# Mutating a minibinder against a hemerythrin-like protein

The target is a hemerythrin-like domain-containing protein from Pirellulaceae.

Target sequence: MPDLQRLTDAAVTKLLTEHALLHDLLEEADRITAEGDSAEPLVLGLNELRDMMHDQFAKEECGGYLQETISIAPRYSSECEQLRLDHRLLLSDIDAMLDDLHHSPTEALATFHVRFRDFTTRYLNHEHHENAVVQKALEDDIGVGD

Starting binder: QSYLNQILDILIEIAAEEDDKEKIKEIFDKEVDKFLEKNLGDSEKDKIIKERLKRNADKQLKYFLEFKEELANQ

Computed backbone of the complex, before any changes:
């Protein structure tokens, strides 16, 4: 049987790594704005974030993470659909920020800090909510806490 | 699959076969350097991406080892 502790370690490490990346991008945006530098490093970092999010959300939606949660604990179906909606909204937001940086870079940079901080809050809240839903569904399936 | 997720997969694979923190660090640093050179070139864009990915890899390792230490003390 796979080491469940190693899987838990991976999940925690991923969350901490994601938090660090989001924080780094906010700091990079502040530096670019203050120094008047090119936004290209920020655009590259946002594309890296977008790719990570797209890959992770696809695994969760197609590989059974959310789909399996609905199958074993149907009472969480509404929350899982909200989580799927969150995925689309978060990806759309980052695509919109990238579009604005390409088409209106001066204006996009001027508002980026507030916009990305709001995005970061929503992304991290989504990750916490998703982990809580999946954890509760697994506990209900194996009878822990019920 | 994103480079960030592939690097994390490298760490988890190493830790599945090795328990010594110093050996995990040595192997991971070497494997990350190989991964970055294999997948990215020397363009200005690629250099920026490599630097960010290396910084993130260092944090992945730090968090993984800290979490592993914390569990060992329980």
């Amino acid at each position: 049987m796979p080491d469940l502790q190693r899987l838990t370690d991976a999940a925690v490490t991923k969350l901490l790594t994601e938090h660090a990346l989001l924080h780094d991008l906010l700091e990079e945006a502040d530096r670019i704005t203050a120094e008047g530098d090119s936004a290209e490093p920020l655009v590259l970092g946002l594309n890296e974030l977008r790719d990570m999010m797209h890959d992770q959300f696809a695994k969760e939606e197609c590989g059974g993470y959310l789909q399996e949660t609905i199958s074993i604990a149907p009472r969480y179906s509404s929350e899982c659909e909200q989580l799927r909606l969150d995925h689309r909204l978060l990806l759309s937001d980052i695509d919109a920020m990238l579009d604005d940086l390409h088409h209106s870079p001066t204006e996009a940079l001027a508002t980026f800090h507030v916009r990305f901080r709001d995005f970061t809050t929503r992304y991290l809240n989504h990750e916490h909510h998703e982990n809580a839903v999946v954890q509760k569904a697994l506990e209900d399936d194996i009878g822990v806490g019920d | 699959q994103s480079y960030l997720n592939q690097i994390l997969d490298i760490l988890i694979e190493i830790a599945a076969e090795e328990d010594d923190k110093e050996k995990i660090k040595e192997i991971f640093d070497k494997e990350v350097d190989k991964f970055l050179e294999k997948n990215l070139g020397d363009s200005e864009k690629d250099k920026i991406i490599k630097e960010r990915l290396k910084r993130n890899a260092d944090k992945q390792l730090k968090y993984f080892l800290e979490f592993k230490e914390e569990l060992a003390n329980q």

All structures and outcomes here are computed, not measured, with each effect inferred by comparing predicted interfaces.

## 1. L8->R + L71->M

Against the starting design, our first parent, L8->R + L71->M is predicted to be far worse. Binder L8, in helix 1, packs against target T13 and K14, while L71, in helix 3, meets target Q5. The variant has no reliable pose. Arginine beside K14 could be repelled, but the mutations cannot be separated.

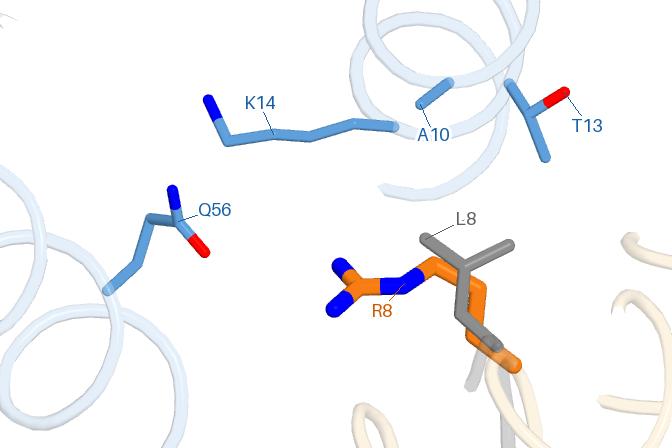
L8->R near target T13 and K14, with the old side chain gray, the new one orange and target residues blue. Throughout, dashed lines are the polar contacts of just the one model drawn; the text counts only contacts that most of the models share.

## 2. F64->Y

The F64->Y mutant is expected to bind far less avidly than the parent. Binder F64 rests against target D9, and adding just a hydroxyl leaves no convincing complex. Perhaps there is little room around the ring.

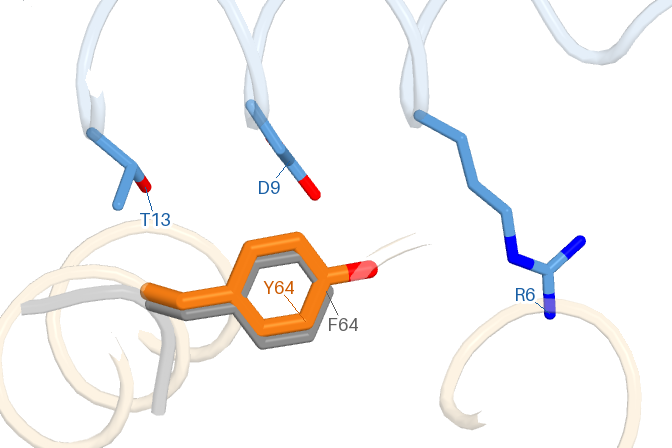
F64->Y laid onto the parent's pose, near target R6, D9 and T13.

## 3. N5->Y

Set against the parent, N5->Y has far inferior predicted binding. Binder N5 only grazes target K14, M52, D55 and Q56. With tyrosine the binder cannot be placed reliably, suggesting that this mostly polar spot accommodates a ring poorly.

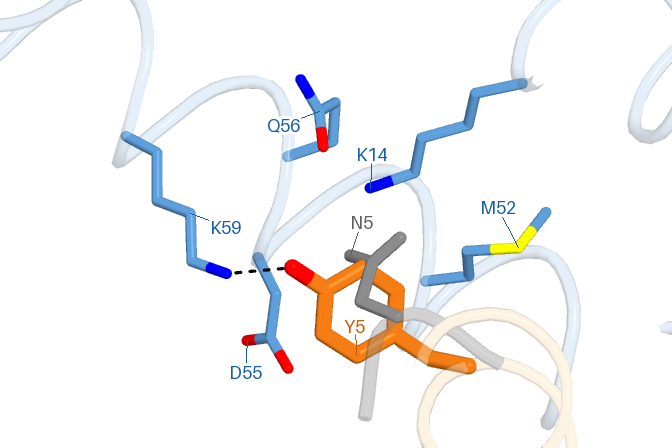
N5->Y among target K14, M52, D55 and Q56.

## 4. L4->F + F67->M

L4->F + F67->M versus the parent comes out far worse in the prediction. Binder L4 contacts target M52, and F67 covers target T8, D9 and V12. No dependable pose remains to show which mutation is responsible.

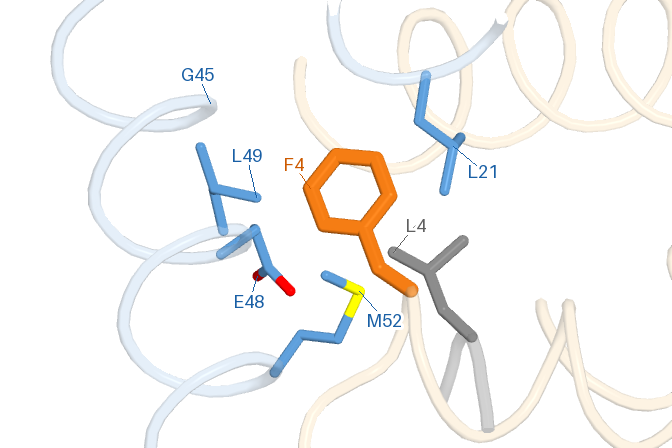
L4->F near target L21, E48 and M52.

## 5. Q60->L + Y63->L

The Q60->L + Y63->L mutant should, by prediction, bind about as well as the parent. The pose shifts: binder residue 60 moves from target T17 to L21, and residue 63 from L16 and T17 to A20. Binder D9 gains a salt bridge to target K14, but K45 and I48 leave target L44. Gains and losses may cancel, and the parent stays.

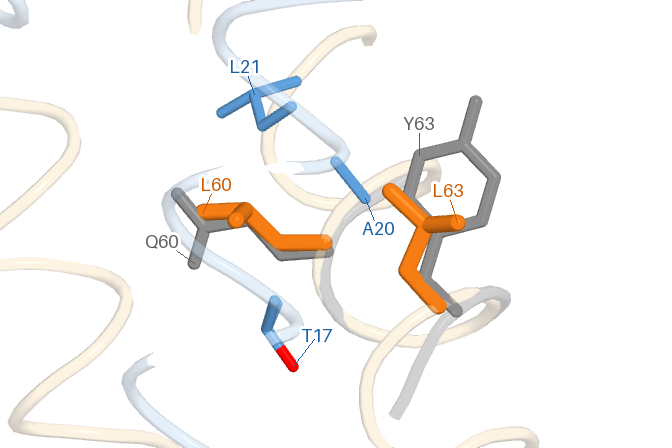
Q60->L + Y63->L near target T17, A20 and L21, with the old binder laid onto the new pose.

## 6. Q60->M

Compared with the parent, Q60->M has far superior predicted binding and replaces it. Binder Q60 packed against target T17, yet methionine merely brushes T17 and L21, so its own contacts do not explain the gain. The pose shifts, bringing binder L4 onto target L21 and L8 onto T17 and E18, while some packing on A10, A20 and L44 is lost. A flexible, nonpolar side chain may let helix 1 seat better.

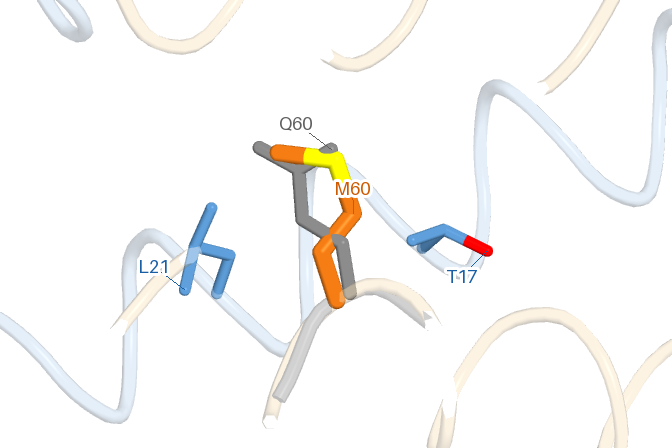
Q60->M near target T17 and L21, with the old binder laid onto the new pose.

## 7. L4->H + D9->A + I12->M + K68->R

For L4->H + D9->A + I12->M + K68->R, the predicted verdict against the parent is far worse. Binder H4 keeps target L21 and M52 and adds E48, M12 adds A10 to its K14 contact, and residue 68 still skims T13. Alanine, however, cannot make binder D9's salt bridge to target K14. That is a plausible cost, though not an isolated one.

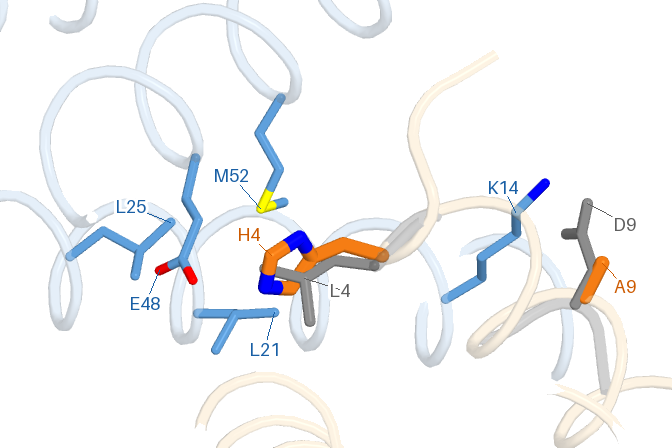
L4->H and D9->A, with target K14, L21, E48 and M52.

## 8. L53->D + F64->W

We expect the L53->D + F64->W mutant to bind far more weakly than the parent. Binder residue 53 loses its faint contact with target E48, whose charge could repel aspartate. Tryptophan extends residue 64's packing from target T13 to K14, while binder L4 loses L21 and R52 loses its bridge to E28. As with tyrosine, enlarging F64 may be disruptive, although D53 shares the suspicion.

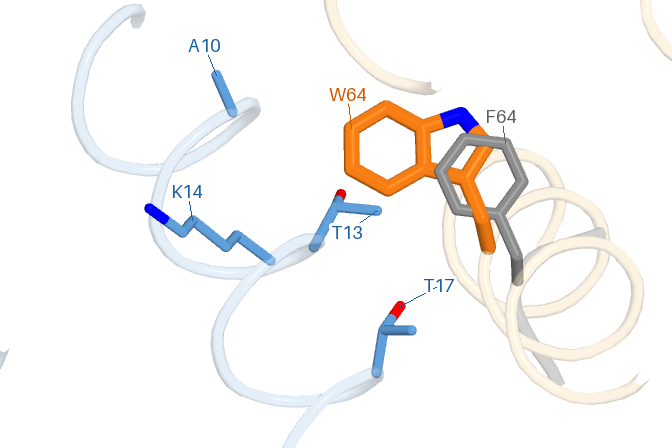
F64->W beside target T13 and K14.

## 9. I12->V + E70->M

When I12->V + E70->M is set against the parent, its computed binding is superior, and both mutations are carried forward. The smaller valine still packs on target K14. Binder E70 had no stable contact, and methionine just reaches target L16. Binder M60 and Y63 now pack on target L21 as L4 leaves it, and L71 gains target D9. Snugger seating of helix 3 may explain the gain, but neither mutation can claim it alone.

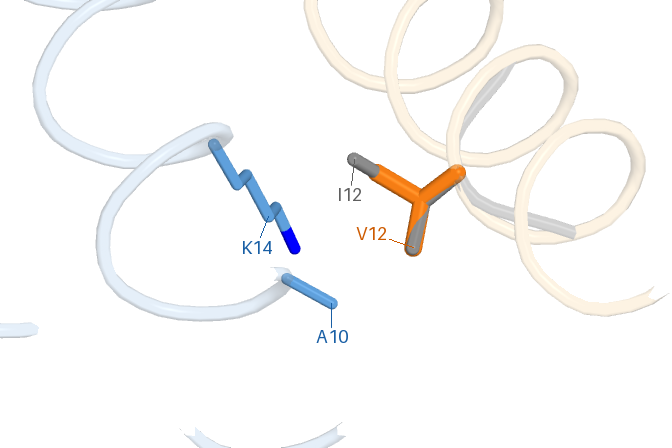
I12->V near target A10 and K14.

## 10. Q1->K + D9->H

Q1->K + D9->H, relative to the parent, is modelled as far worse. Binder residue 1 hardly touches target D55 in either form, while histidine abandons the salt bridge to target K14. The pose shifts, and binder S2 loses its hold on target D51 and D55. This again suggests that binder D9 matters, though again it does not change alone.

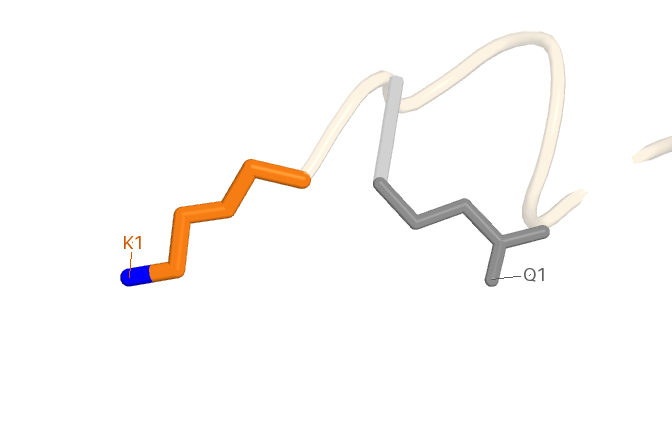
Q1->K, with the old binder laid onto the new pose and no target residue near enough to draw.

## 11. N5->F + K68->D

The N5->F + K68->D mutant is predicted to bind much less avidly than the parent. Binder N5 by now hydrogen-bonds to target D55, which phenylalanine cannot do, and the ring lies against M52 and Q56 instead. Residue 68 loses its light touch on target T13. Together with N5->Y, this suggests that position 5 prefers a small polar group, although D68 may contribute.

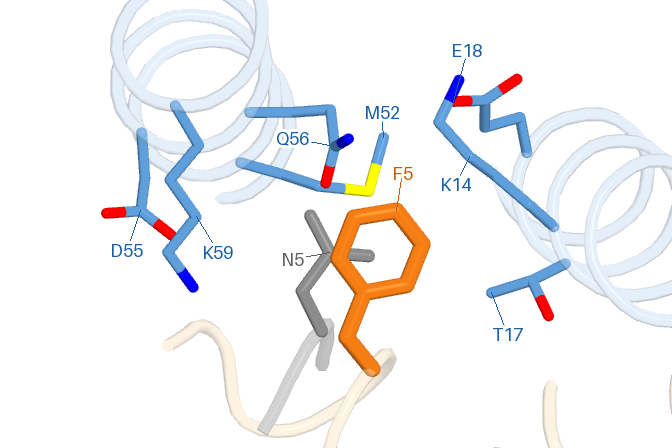
N5->F near target M52, D55 and Q56.

## 12. S2->D + I49->F + R52->Q + L71->I

Beside the parent, S2->D + I49->F + R52->Q + L71->I shows far inferior predicted binding. In the parent, binder S2 hydrogen-bonds to target D55, I49 packs on L44, R52 bridges E28 and E48, and L71 covers D9, V12 and T13. The variant finds no trustworthy pose. Removing a positive charge and adding a negative one against this acidic surface are likely culprits, though neither is tested alone.

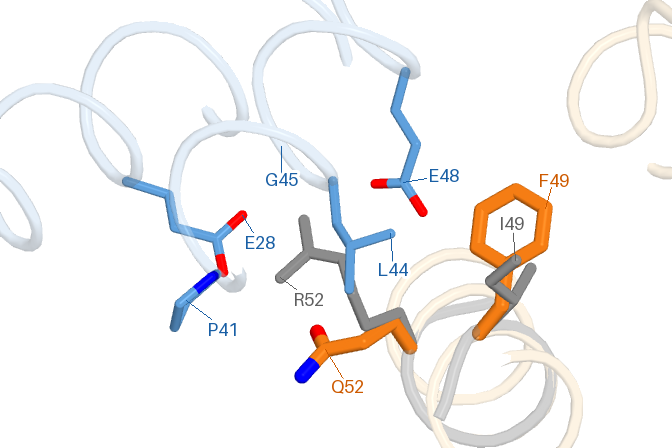
R52->Q and I49->F laid onto the parent's pose, near target E28, L44 and E48.

## 13. L4->Q

L4->Q versus the parent is computed to be far worse. Glutamine still packs on target M52, but binder S2 loses a hydrogen bond to target D55 and L71 leaves target D9, while K59 gains a bridge to D24. These exchanges hardly explain so large a drop. Leucine's nonpolar surface probably suits the methionine better than an amide does.

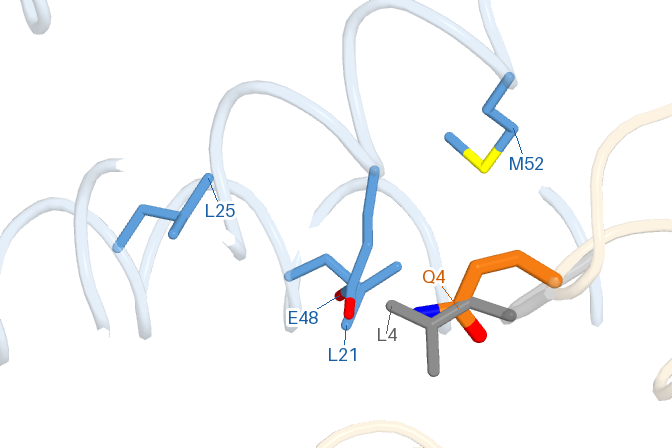
L4->Q near target L21, L25, E48 and M52.

## 14. L8->Q + L53->H

The L8->Q + L53->H mutant should hold the target far less well than the parent, the prediction says. Binder L8 spans target K14, T17 and E18, whereas glutamine meets T13 and K14 in a shifted pose. H53 packs on target E48, but binder L4 leaves M52 and both S2 and N5 lose hydrogen bonds to D55. Leucine may anchor helix 1 on the nonpolar parts of these target side chains, although neither replacement of L8 comes alone.

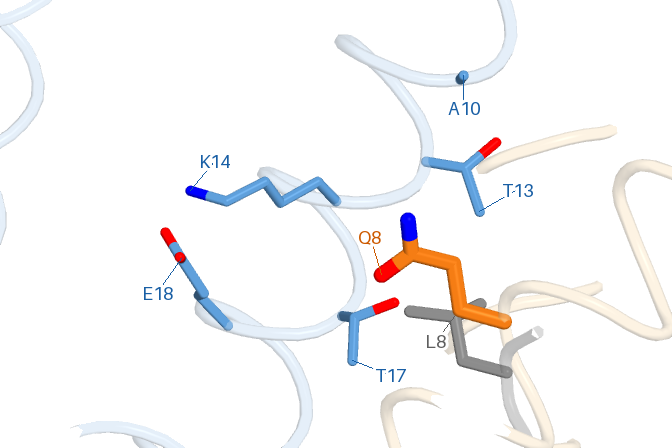
L8->Q near target T13, K14, T17 and E18.

## 15. L4->E + L53->M

Set against the parent, L4->E + L53->M has inferior modelled binding. Binder E4 keeps target M52 and adds L21 and E48, while M53 turns a glancing contact with E48 into packing. But E4 brings its negative charge close to E48's, which may outweigh the extra contact.

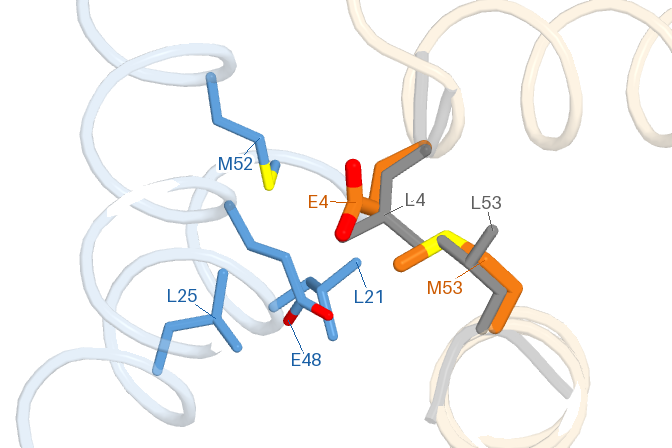
L4->E + L53->M near target L21, E48 and M52.

## 16. Y3->I + L4->Y + K25->R + Y63->H

Y3->I + L4->Y + K25->R + Y63->H versus the parent is predicted to be better, and all four mutations are kept. Binder residues 3 and 25 make no lasting target contact before or after. H63 retains tyrosine's packing on target A20 and D24 and its hydrogen bond to D24, but gives up L21. Y4 extends from target M52 to L21, L25 and E48, and hydrogen-bonds to E48. A nonpolar ring with a donor at its tip suits this mixed patch, making it the likeliest contributor, though nothing isolates it.

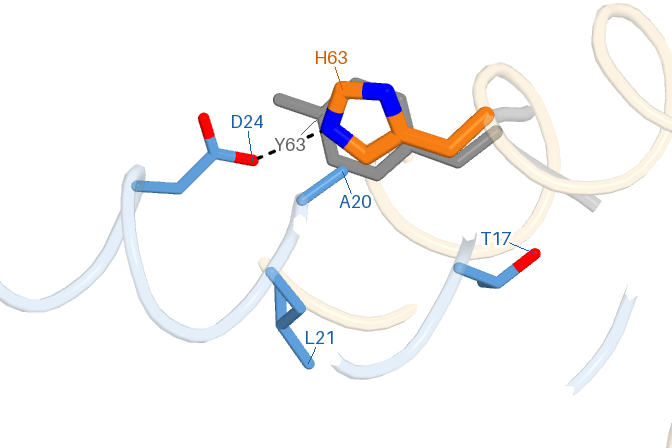
Y63->H near target A20, L21 and D24.

## What this target wants

The best design is the variant from trial 16, with a confidently modelled interface and predicted binding far better than at the start.

Final binder: QSIYNQILDILVEIAAEEDDKEKIREIFDKEVDKFLEKNLGDSEKDKIIKERLKRNADKMLKHFLEFKEMLANQ

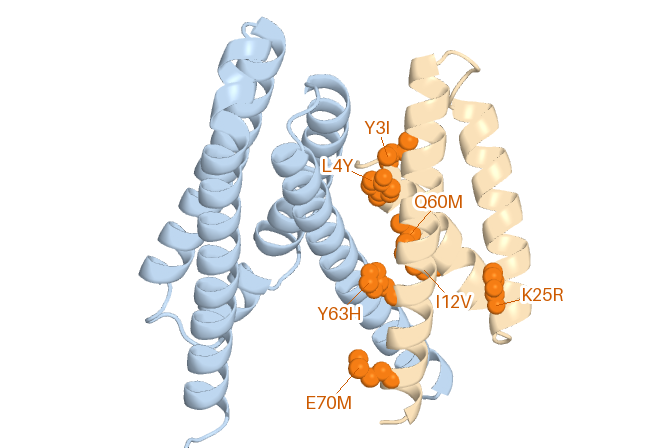
The final complex, with the target pale blue, the binder pale orange and side chains that differ from the start as orange spheres.

In binder helix 1, the predictions favor nonpolar bulk at position 4, apparently best as tyrosine reaching target L21, L25, M52 and E48. They also favor small, polar N5 bonding to target E18 and D55, with L8, V12 and acidic D9 gathered around target K14. In the loops, binder S2 holds target D55 and D19 pairs with target R6.

In helix 3, they favor methionine at 60, the only improving mutation tested alone, apparently through its effect on the pose. The favored design keeps R52 and R55 against target E28, with R52 also reaching E48, and a hydrogen-bonding ring at 63 against D24. Nonpolar I49 covers target L44, while F64, F67 and L71 line the target helix from D9 to A20.

The single mutations argue against glutamine at 4 and tyrosine at 5 or 64. Less directly, the combinations argue against polar replacements for L8, losing the charge of binder D9 or R52, and placing acids near target E48 or D55.